Q: The target is a DUF4351 domain-containing protein from Chamaesiphon sp., possibly a single domain of it, and the starting design is a 91-residue minibinder.

Target sequence: MRLSALYIEKIQEAQQVGEARGRQEGRIEGERELVMLLLTENLGDVSTELSQEIAGLSVDKLQELAKALLRFGSMVDLTEWLANHR

Starting design: MSSEEELEELLKLLEKIFEEPQEFIQEDISYHLERFELILKFAKRKPPTRSNWEFYMKILEKLLEDFKEDIDARMEIFEKEVKAVLEAAEE

Modelled complex:
């Protein structure tokens, strides 16, 4: 048994793919979709302008918004939340 | 290089390969469990109507598929890494 440059390259290649896939770039889009579904169901249609503001949030902010939405009673709560969490 | 040194290198690479999936899988589990818990909290706040039930059940089904896809992707990477080590050992 021996290690070769080809073997080392194969391991390094697999590790690079694993790191890229471990980031899960789709999580931002999935979190955005979840927030919009919850907003629409609980508060009603969201304007295009508010949707664009939500689309610009980081994943951390989207998660915070989803939790805060549990306490929202109206669209005013959403606009106030967004104004305070830019 | 001796075959003992080559075996030690191989074992270190295998140990790293097994350690990395543990960290990523733990993070994925925590992420998906938090999403499930959030959806259950929303569902509990709604009247138990068929419409509310169907809405939240569809979301939970989507979240389960997302979780499965994450796990499958990590297992595919893990398989490729183990396969690469095994192929090198045969050479």
């Amino acid at each position: 048994m021996r290690l070769s440059a080809l073997y080392i390259e194969k391991i390094q290649e697999a590790q690079q793919v694993g790191e890229a896939r471990g980031r899960q770039e789709g999580r931002i889009e999935g979190e955005r979709e979840l927030v919009m579904l919850l907003l629409t169901e609980n508060l009603g249609d969201v304007s295009t302008e508010l949707s664009q503001e939500i689309a610009g949030l980081s994943v951390d902010k989207l998660q915070e918004l989803a939790k805060a939405l549990l306490r929202f009673g109206s669209m005013v709560d959403l606009t106030e939340w967004l104004a305070n969490h830019r | 290089m001796s075959s003992e040194e080559e075996l030690e290198e191989l074992l270190k690479l295998l140990e790293k390969i097994f350690e990395e999936p543990q960290e990523f899988i733990q993070e994925d589990i925590s992420y998906h469990l938090e999403r499930f818990e959030l959806i259950l909290k929303f569902a509990k706040r709604k009247p138990p109507t068929r419409s509310n039930w169907e809405f939240y059940m569809k979301i939970l089904e989507k979240l389960l598929e997302d979780f499965k896809e994450d796990i499958d992707a990590r297992m595919e990477i893990f398989e490729k890494e183990v396969k690469a080590v095994l192929e090198a050992a045969e050479e």

How does the design sit?

A: Every structure here is computed, and the binding outcomes are judged from those predicted interfaces, not from measurements. Two binder helices lie along a largely helical target. On the first, Leu38, Ile39 and Phe42 cover a hydrophobic patch formed by the target's Leu34, Leu38, Ala66, Leu69 and Leu70. Near the middle, binder Asp28 and Asp70 pair with target Arg27, and binder Arg35 with target Glu31. At the far end, binder Leu10, Leu13 and Ala88 rest against target Tyr7.

Q: What does R45H+I77T do?

A: Predicted binding is about the same. Binder Arg45, on the first helix, lies against target Leu70 and hydrogen-bonds to its backbone, whereas histidine only grazes it. On the second helix, position 77 trades contact with target Gly18 for Glu19. Neither original contact seems essential here, and the starting design remains the current lead.

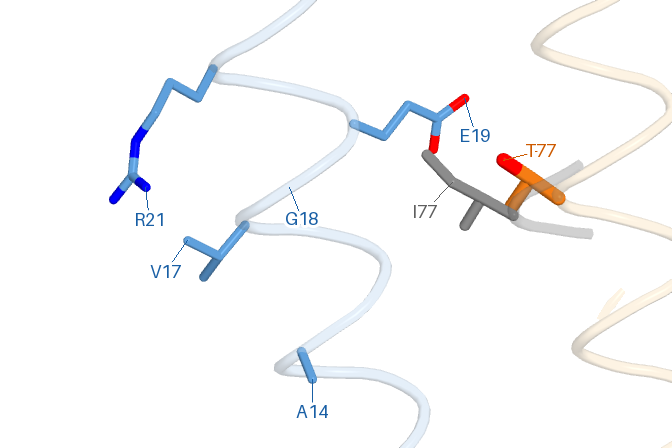
I77T is shown near target Gly18 and Glu19, with the old side chain gray, the new one orange and target residues blue. Here and below, any dashes link polar atoms that lie close in one sampled model; the description keeps to bonds found in a majority of the models.

Q: And K16R+F55L?

A: This candidate is predicted to bind about as tightly as the current lead, though its placement is uncertain. Binder Lys16 has no stable partner to lose, while Phe55, on the second helix, leans against target Glu41. What their replacements touch is unclear, and neither is kept.

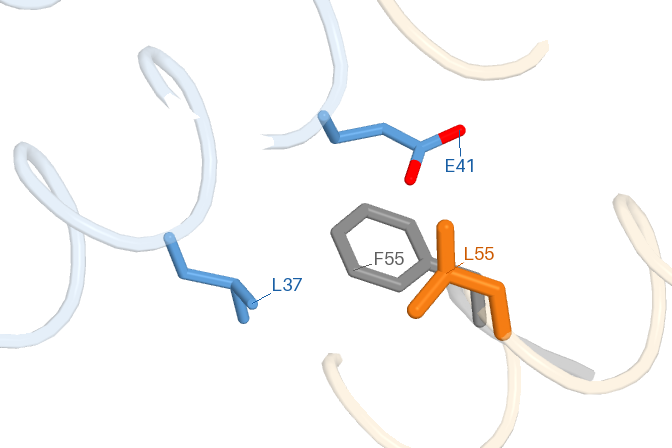
F55L is shown with target Leu37 and Glu41.

Q: How does Y31W+L38E+A88K fare?

A: It is predicted to bind more weakly, with no reliable pose, and is dropped. In the current lead, binder Tyr31 lies along target Arg27 and hydrogen-bonds to Glu31, Leu38 meets target Ala66, Lys67 and Leu70, and Ala88 meets target Tyr7. Putting glutamate's charge into the hydrophobic patch is a plausible cost, but the bulkier tryptophan or lysine could also be responsible.

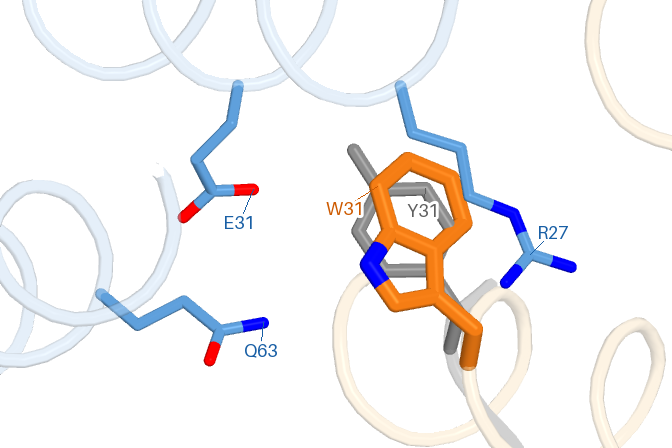
Y31W is shown with target Arg27, Glu31 and Gln63.

Q: What about L38V alone?

A: Predicted binding hardly changes, so the current lead stays. Valine is shorter than leucine but still nonpolar, which may be enough beside target Ala66, Lys67 and Leu70. The pose is too uncertain to tell which of those contacts survive.

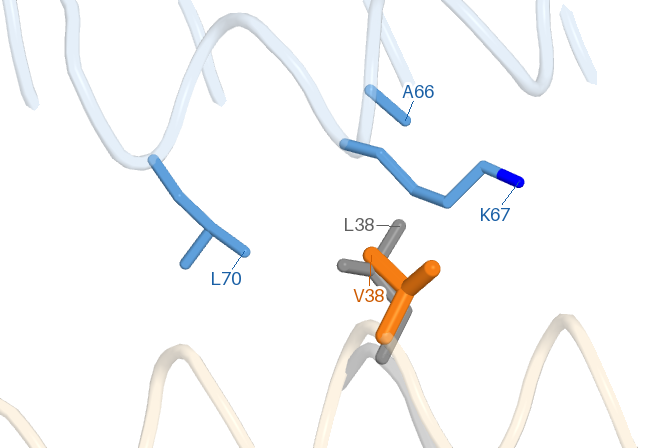
L38V is shown with target Ala66, Lys67 and Leu70.

Q: What happens with E20R+E81Q?

A: The candidate is predicted to bind much more tightly and becomes the current lead. Binder Glu81, on the second helix, only skims target Ile11 and Gln15. Gln81 settles against Gln12, with hydrogen bonds involving the backbone, and also bonds to Gln15 and Gln16. An amide both donates and accepts hydrogen bonds, which should suit this glutamine-rich stretch. Position 20, on the first helix, remains peripheral, moving from target Gln15 toward Gln12 and Gln16.

The pose also shifts: binder Leu10 now meets target Ala5, Leu13 meets Glu9, and Lys16 forms a salt bridge with Glu9. Gln81 has the more obvious contacts, but both changes remove negative charge near an acidic part of the target, and neither can take sole credit.

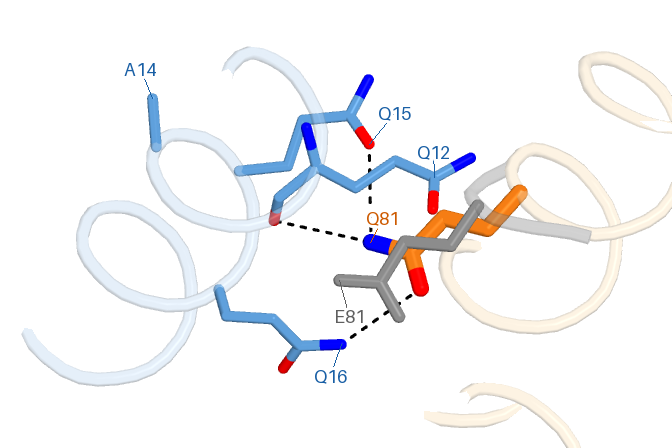
E81Q is shown with target Gln12, Gln15 and Gln16.

Q: What does L10K do to this lead?

A: Much weaker binding is predicted, so leucine stays. Binder Leu10 rests on target Ala5, while lysine finds no lasting partner. Other contacts go too: binder Leu13 with target Glu9, Asp70 with Arg23, and a backbone hydrogen bond between Gln81 and Gln12. The cost may come from this wider loosening more than from the lysine's immediate surroundings.

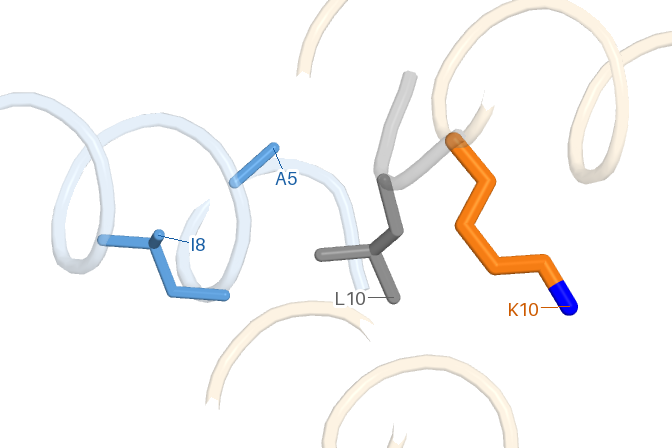
L10K is shown with target Ala5 and Ile8.

Q: How about K41F+Q81T?

A: This pair is predicted to bind far more weakly and is discarded. Binder Lys41 lies against target Leu70, and Gln81 links target Gln12, Gln15 and Gln16. Threonine is probably too short to span those glutamines, but the model cannot place this candidate with confidence, and Phe41 may contribute.

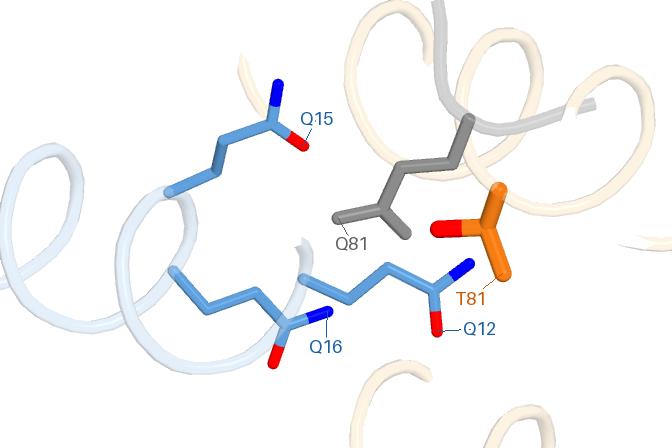
Q81T is shown with target Gln12, Gln15 and Gln16.

Q: And E9Y+F42W?

A: Predicted binding stays level, and the current lead is retained. Binder Trp42 touches the same target residues as phenylalanine, Leu38, Asn42, Leu69 and Leu70, so the patch appears to accept a larger ring. Binder Glu9 only brushes target Ala5, whereas Tyr9 covers Ala5 and Leu6 and hydrogen-bonds to target Glu9. Binder Asp28 and Asp70 lose salt bridges to target Arg23, perhaps offsetting that gain.

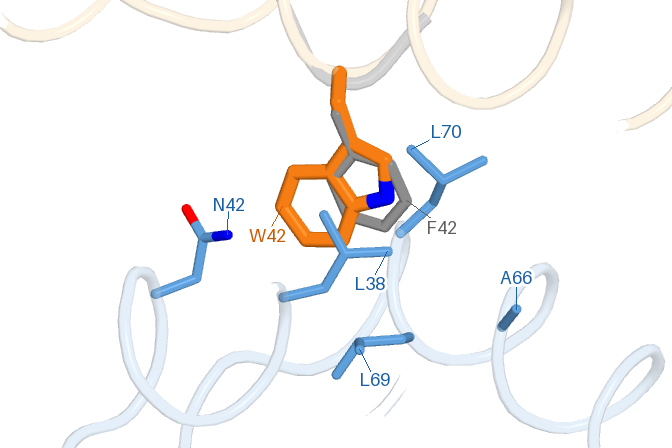
F42W is shown with target Leu38, Asn42, Leu69 and Leu70.

Q: What comes of L13V+H32W+R35Y?

A: The candidate is predicted to bind much more weakly, has no dependable pose and is set aside. In the current lead's first helix, Leu13 contacts target Ile8 and Glu9, His32 sits at the edge of Arg27, and Arg35 forms a salt bridge with Glu31. Tyrosine cannot replace that charge pairing, valine has less reach and tryptophan adds bulk. Any of these could matter.

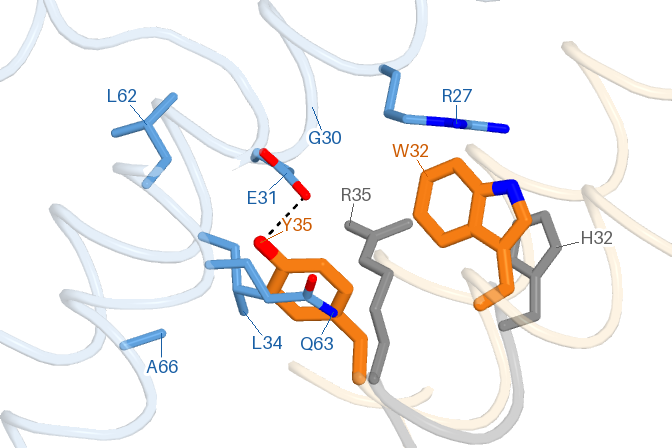
R35Y and H32W are shown with target Arg27, Gly30, Glu31 and Leu34.

Q: What does A84Q do?

A: It is predicted to bind more tightly and becomes the current lead. Binder Ala84, about a helical turn beyond Gln81, scarcely reaches target Ile8 and Gln12. Glutamine extends far enough to hydrogen-bond to Gln12. Binder Ile77 also gains contact with target Gln15, although Asp28 loses its salt bridge to Arg23. As this is a single change, the gain belongs to Gln84, probably through extending the polar network.

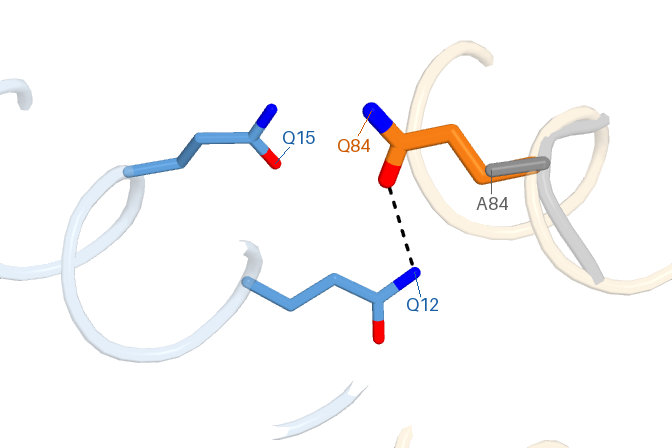
A84Q is shown with target Gln12 and Gln15.

Q: How does F42L+F55Y compare?

A: Weaker binding is predicted, and neither change is kept. Binder Leu42 still touches target Leu38 and Leu70 but loses Asn42 and Leu69. Tyr55 retains the contact with target Glu41 and adds a hydrogen bond to the backbone of Leu37. Elsewhere, binder Ile39 loses target Leu34, Tyr56 loses Asn42, and Ile77 loses Gln15. Leucine may underfill a site that either aromatic ring covers, though Tyr55 cannot be ruled out.

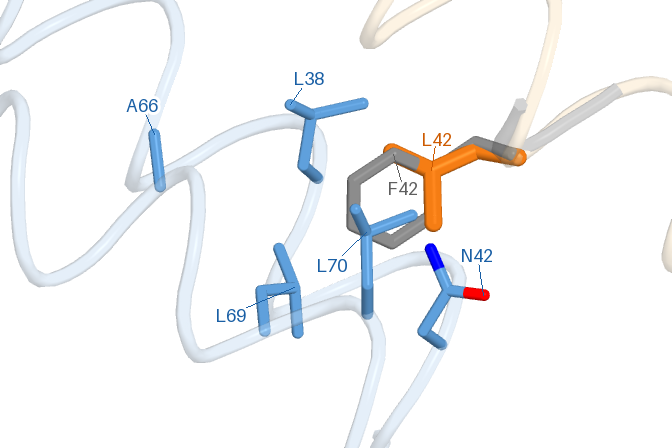
F42L is shown with target Leu38, Asn42, Leu69 and Leu70.

Q: And R45Y+A73F+A88S?

A: This candidate is predicted to bind far more weakly, leaving the current lead in place. Binder Tyr45 gives up arginine's hold on target Leu70 and bonds to Asn42 instead. Ala73, only loosely near target Glu19 and Arg23, becomes a phenylalanine against Gly22. Position 88 swaps a backbone hydrogen bond with target Arg2 for contact with Tyr7.

Contacts appear elsewhere, including binder Arg35 with the backbone of target Gly30, but Leu10 loses Ala5, Arg20 loses Gln16, and Glu34 loses its salt bridge with Lys67. The added bulk may reseat the helices, although no single change can be blamed.

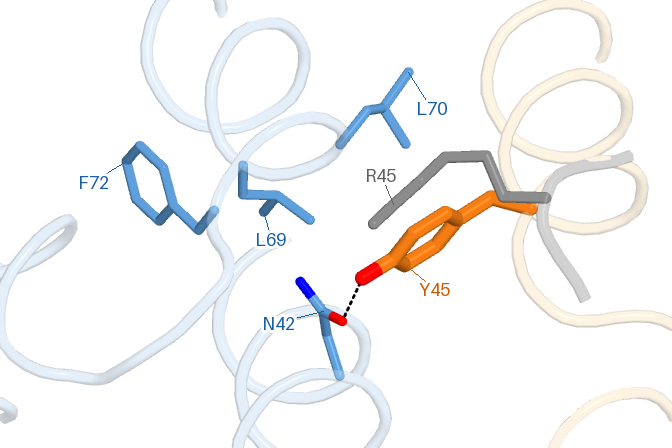
R45Y is shown with target Asn42, Leu69 and Leu70.

Q: What does L10K do now, with Gln84 present?

A: Predicted binding is essentially unchanged, and Leu10 is retained. Lysine exchanges the contact with target Ala5 for a hydrogen bond to the backbone of Leu3, while binder Arg20 loses target Gln16. The contrast with the earlier large loss suggests that this position depends on context. Gln84 may steady this end of the interface, or the new hydrogen bond may compensate.

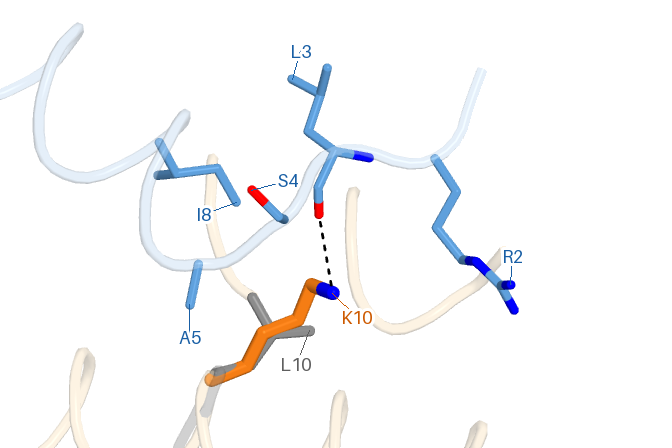
L10K is shown with target Leu3, Ser4 and Ala5.

Q: What about Y31F+L38V+R45K?

A: It is predicted to bind more tightly, and all three changes enter the current lead. Without the hydroxyl, binder Phe31 loses the hydrogen bond to target Glu31, but it stays against Arg27 and gains Val59 and Gln63. Val38 touches target Ala66 and Lys67, where leucine touches Ala66 and Leu70. Lys45 keeps the hydrogen bond to the Leu70 backbone with less surface contact, and binder Arg35 gains a bond to the backbone of target Gly30.

A wholly nonpolar ring may sit better beside Val59. L38V alone makes little difference on the starting design, but these changes are not separated on this lead.

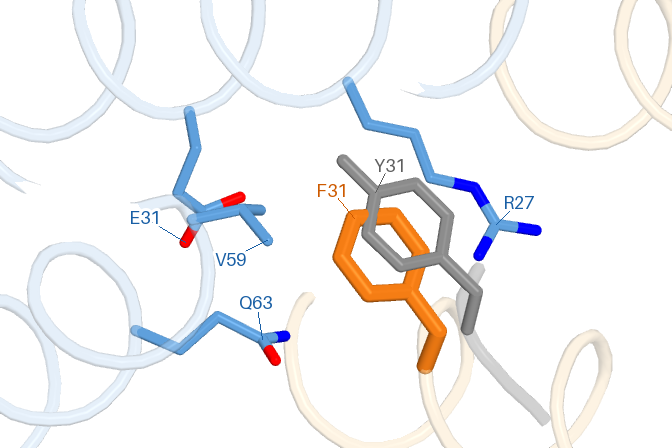
Y31F is shown with target Arg27, Glu31, Val59 and Gln63.

Q: How does L10K+F24I+I59L fare?

A: The prediction is for weaker binding, so it is not adopted. Binder Lys10 leaves target Ala5 and only skims Ser4 and Ile8. Position 24 has no consistent target partner with either side chain. Leu59 meets target Leu34 and Leu38, where isoleucine just grazes Leu34, and binder Lys62 gains a salt bridge with target Glu33. These contacts do not clearly explain the loss, although a poorly anchored Lys10 is one possibility.

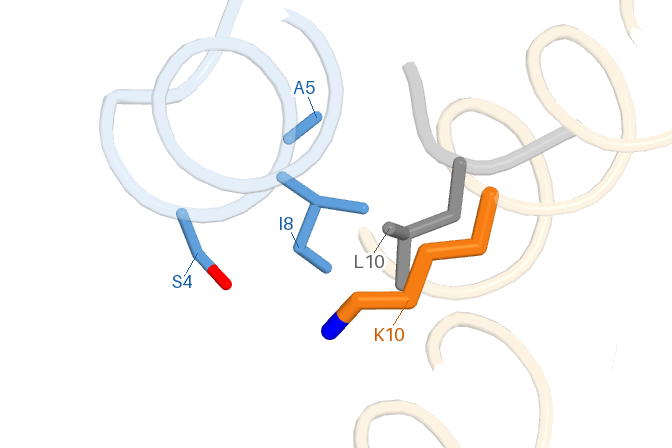
L10K is shown with target Ser4, Ala5 and Ile8.

Q: And F31Q+Q84M?

A: The pair is predicted to bind much more weakly and is not kept. Binder Gln31 hydrogen-bonds to target Arg27 but loses the ring's contacts with Val59 and Gln63. Met84 lies against target Ile8 and Ile11 and cannot reproduce the bond to Gln12. Binder Asp28 loses its salt bridge with target Arg27, Arg35 loses Gly30, and Val38 loses Lys67, while Lys62 pairs with Glu33. Each change may put the wrong polarity at its site, but their shares are unknown.

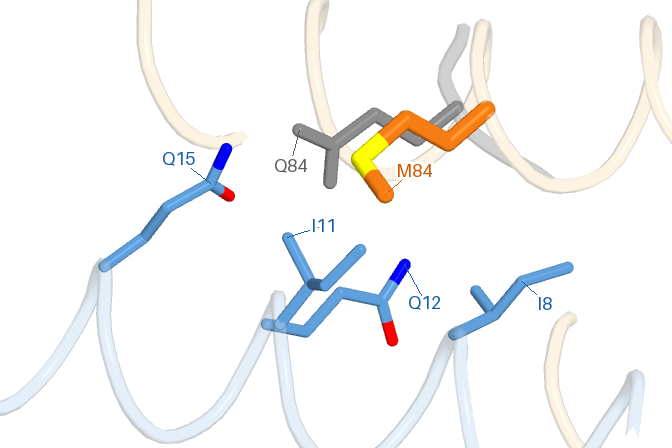
Q84M is shown with target Ile8, Ile11, Gln12 and Gln15.

Q: Which design is best overall?

A: The one carrying E20R+Y31F+L38V+R45K+E81Q+A84Q. It is predicted to bind much more tightly than the starting design, with a confidently modelled interface.

Final design: MSSEEELEELLKLLEKIFERPQEFIQEDISFHLERFEVILKFAKKKPPTRSNWEFYMKILEKLLEDFKEDIDARMEIFEKQVKQVLEAAEE

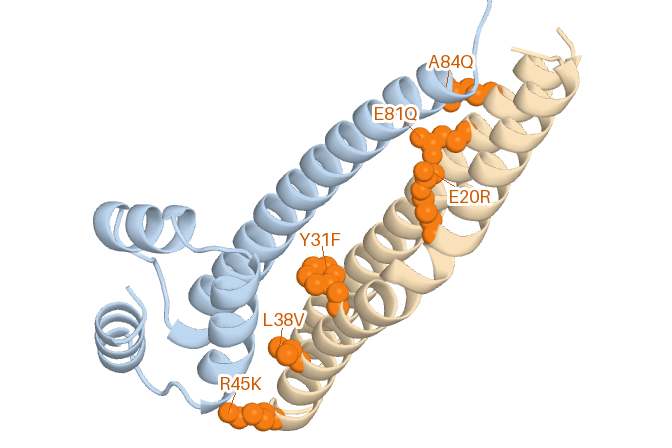
The whole final complex is shown with the target pale blue, the binder pale orange and side chains that differ from the start as orange spheres.

Q: What does this target want from a binder?

A: The predictions favor glutamines at binder positions 81 and 84, facing target Gln12, Gln15 and Gln16. At the target's leucine-rich patch, they favor an aromatic ring at binder position 42, with nonpolar side chains at 38 and 39 and a lysine or arginine at 45 reaching the Leu70 backbone. Phenylalanine at 31 suits the surface formed by target Arg27, Val59 and Gln63.

The best design also pairs charges: binder Asp28 and Asp70 with target Arg27, Arg35 with Glu31, Lys16 with Glu9, and Glu34 with Lys67. Leucine is the safer choice at binder position 10, where lysine is at best neutral.

The predictions argue against charge at 38, a smaller side chain at 42, glutamine at 31, and giving up Arg35 or the amides at 81 and 84, though each of those warnings comes from combined changes. Extra contacts are no guarantee either, as several candidates gain them and are still predicted to bind more weakly.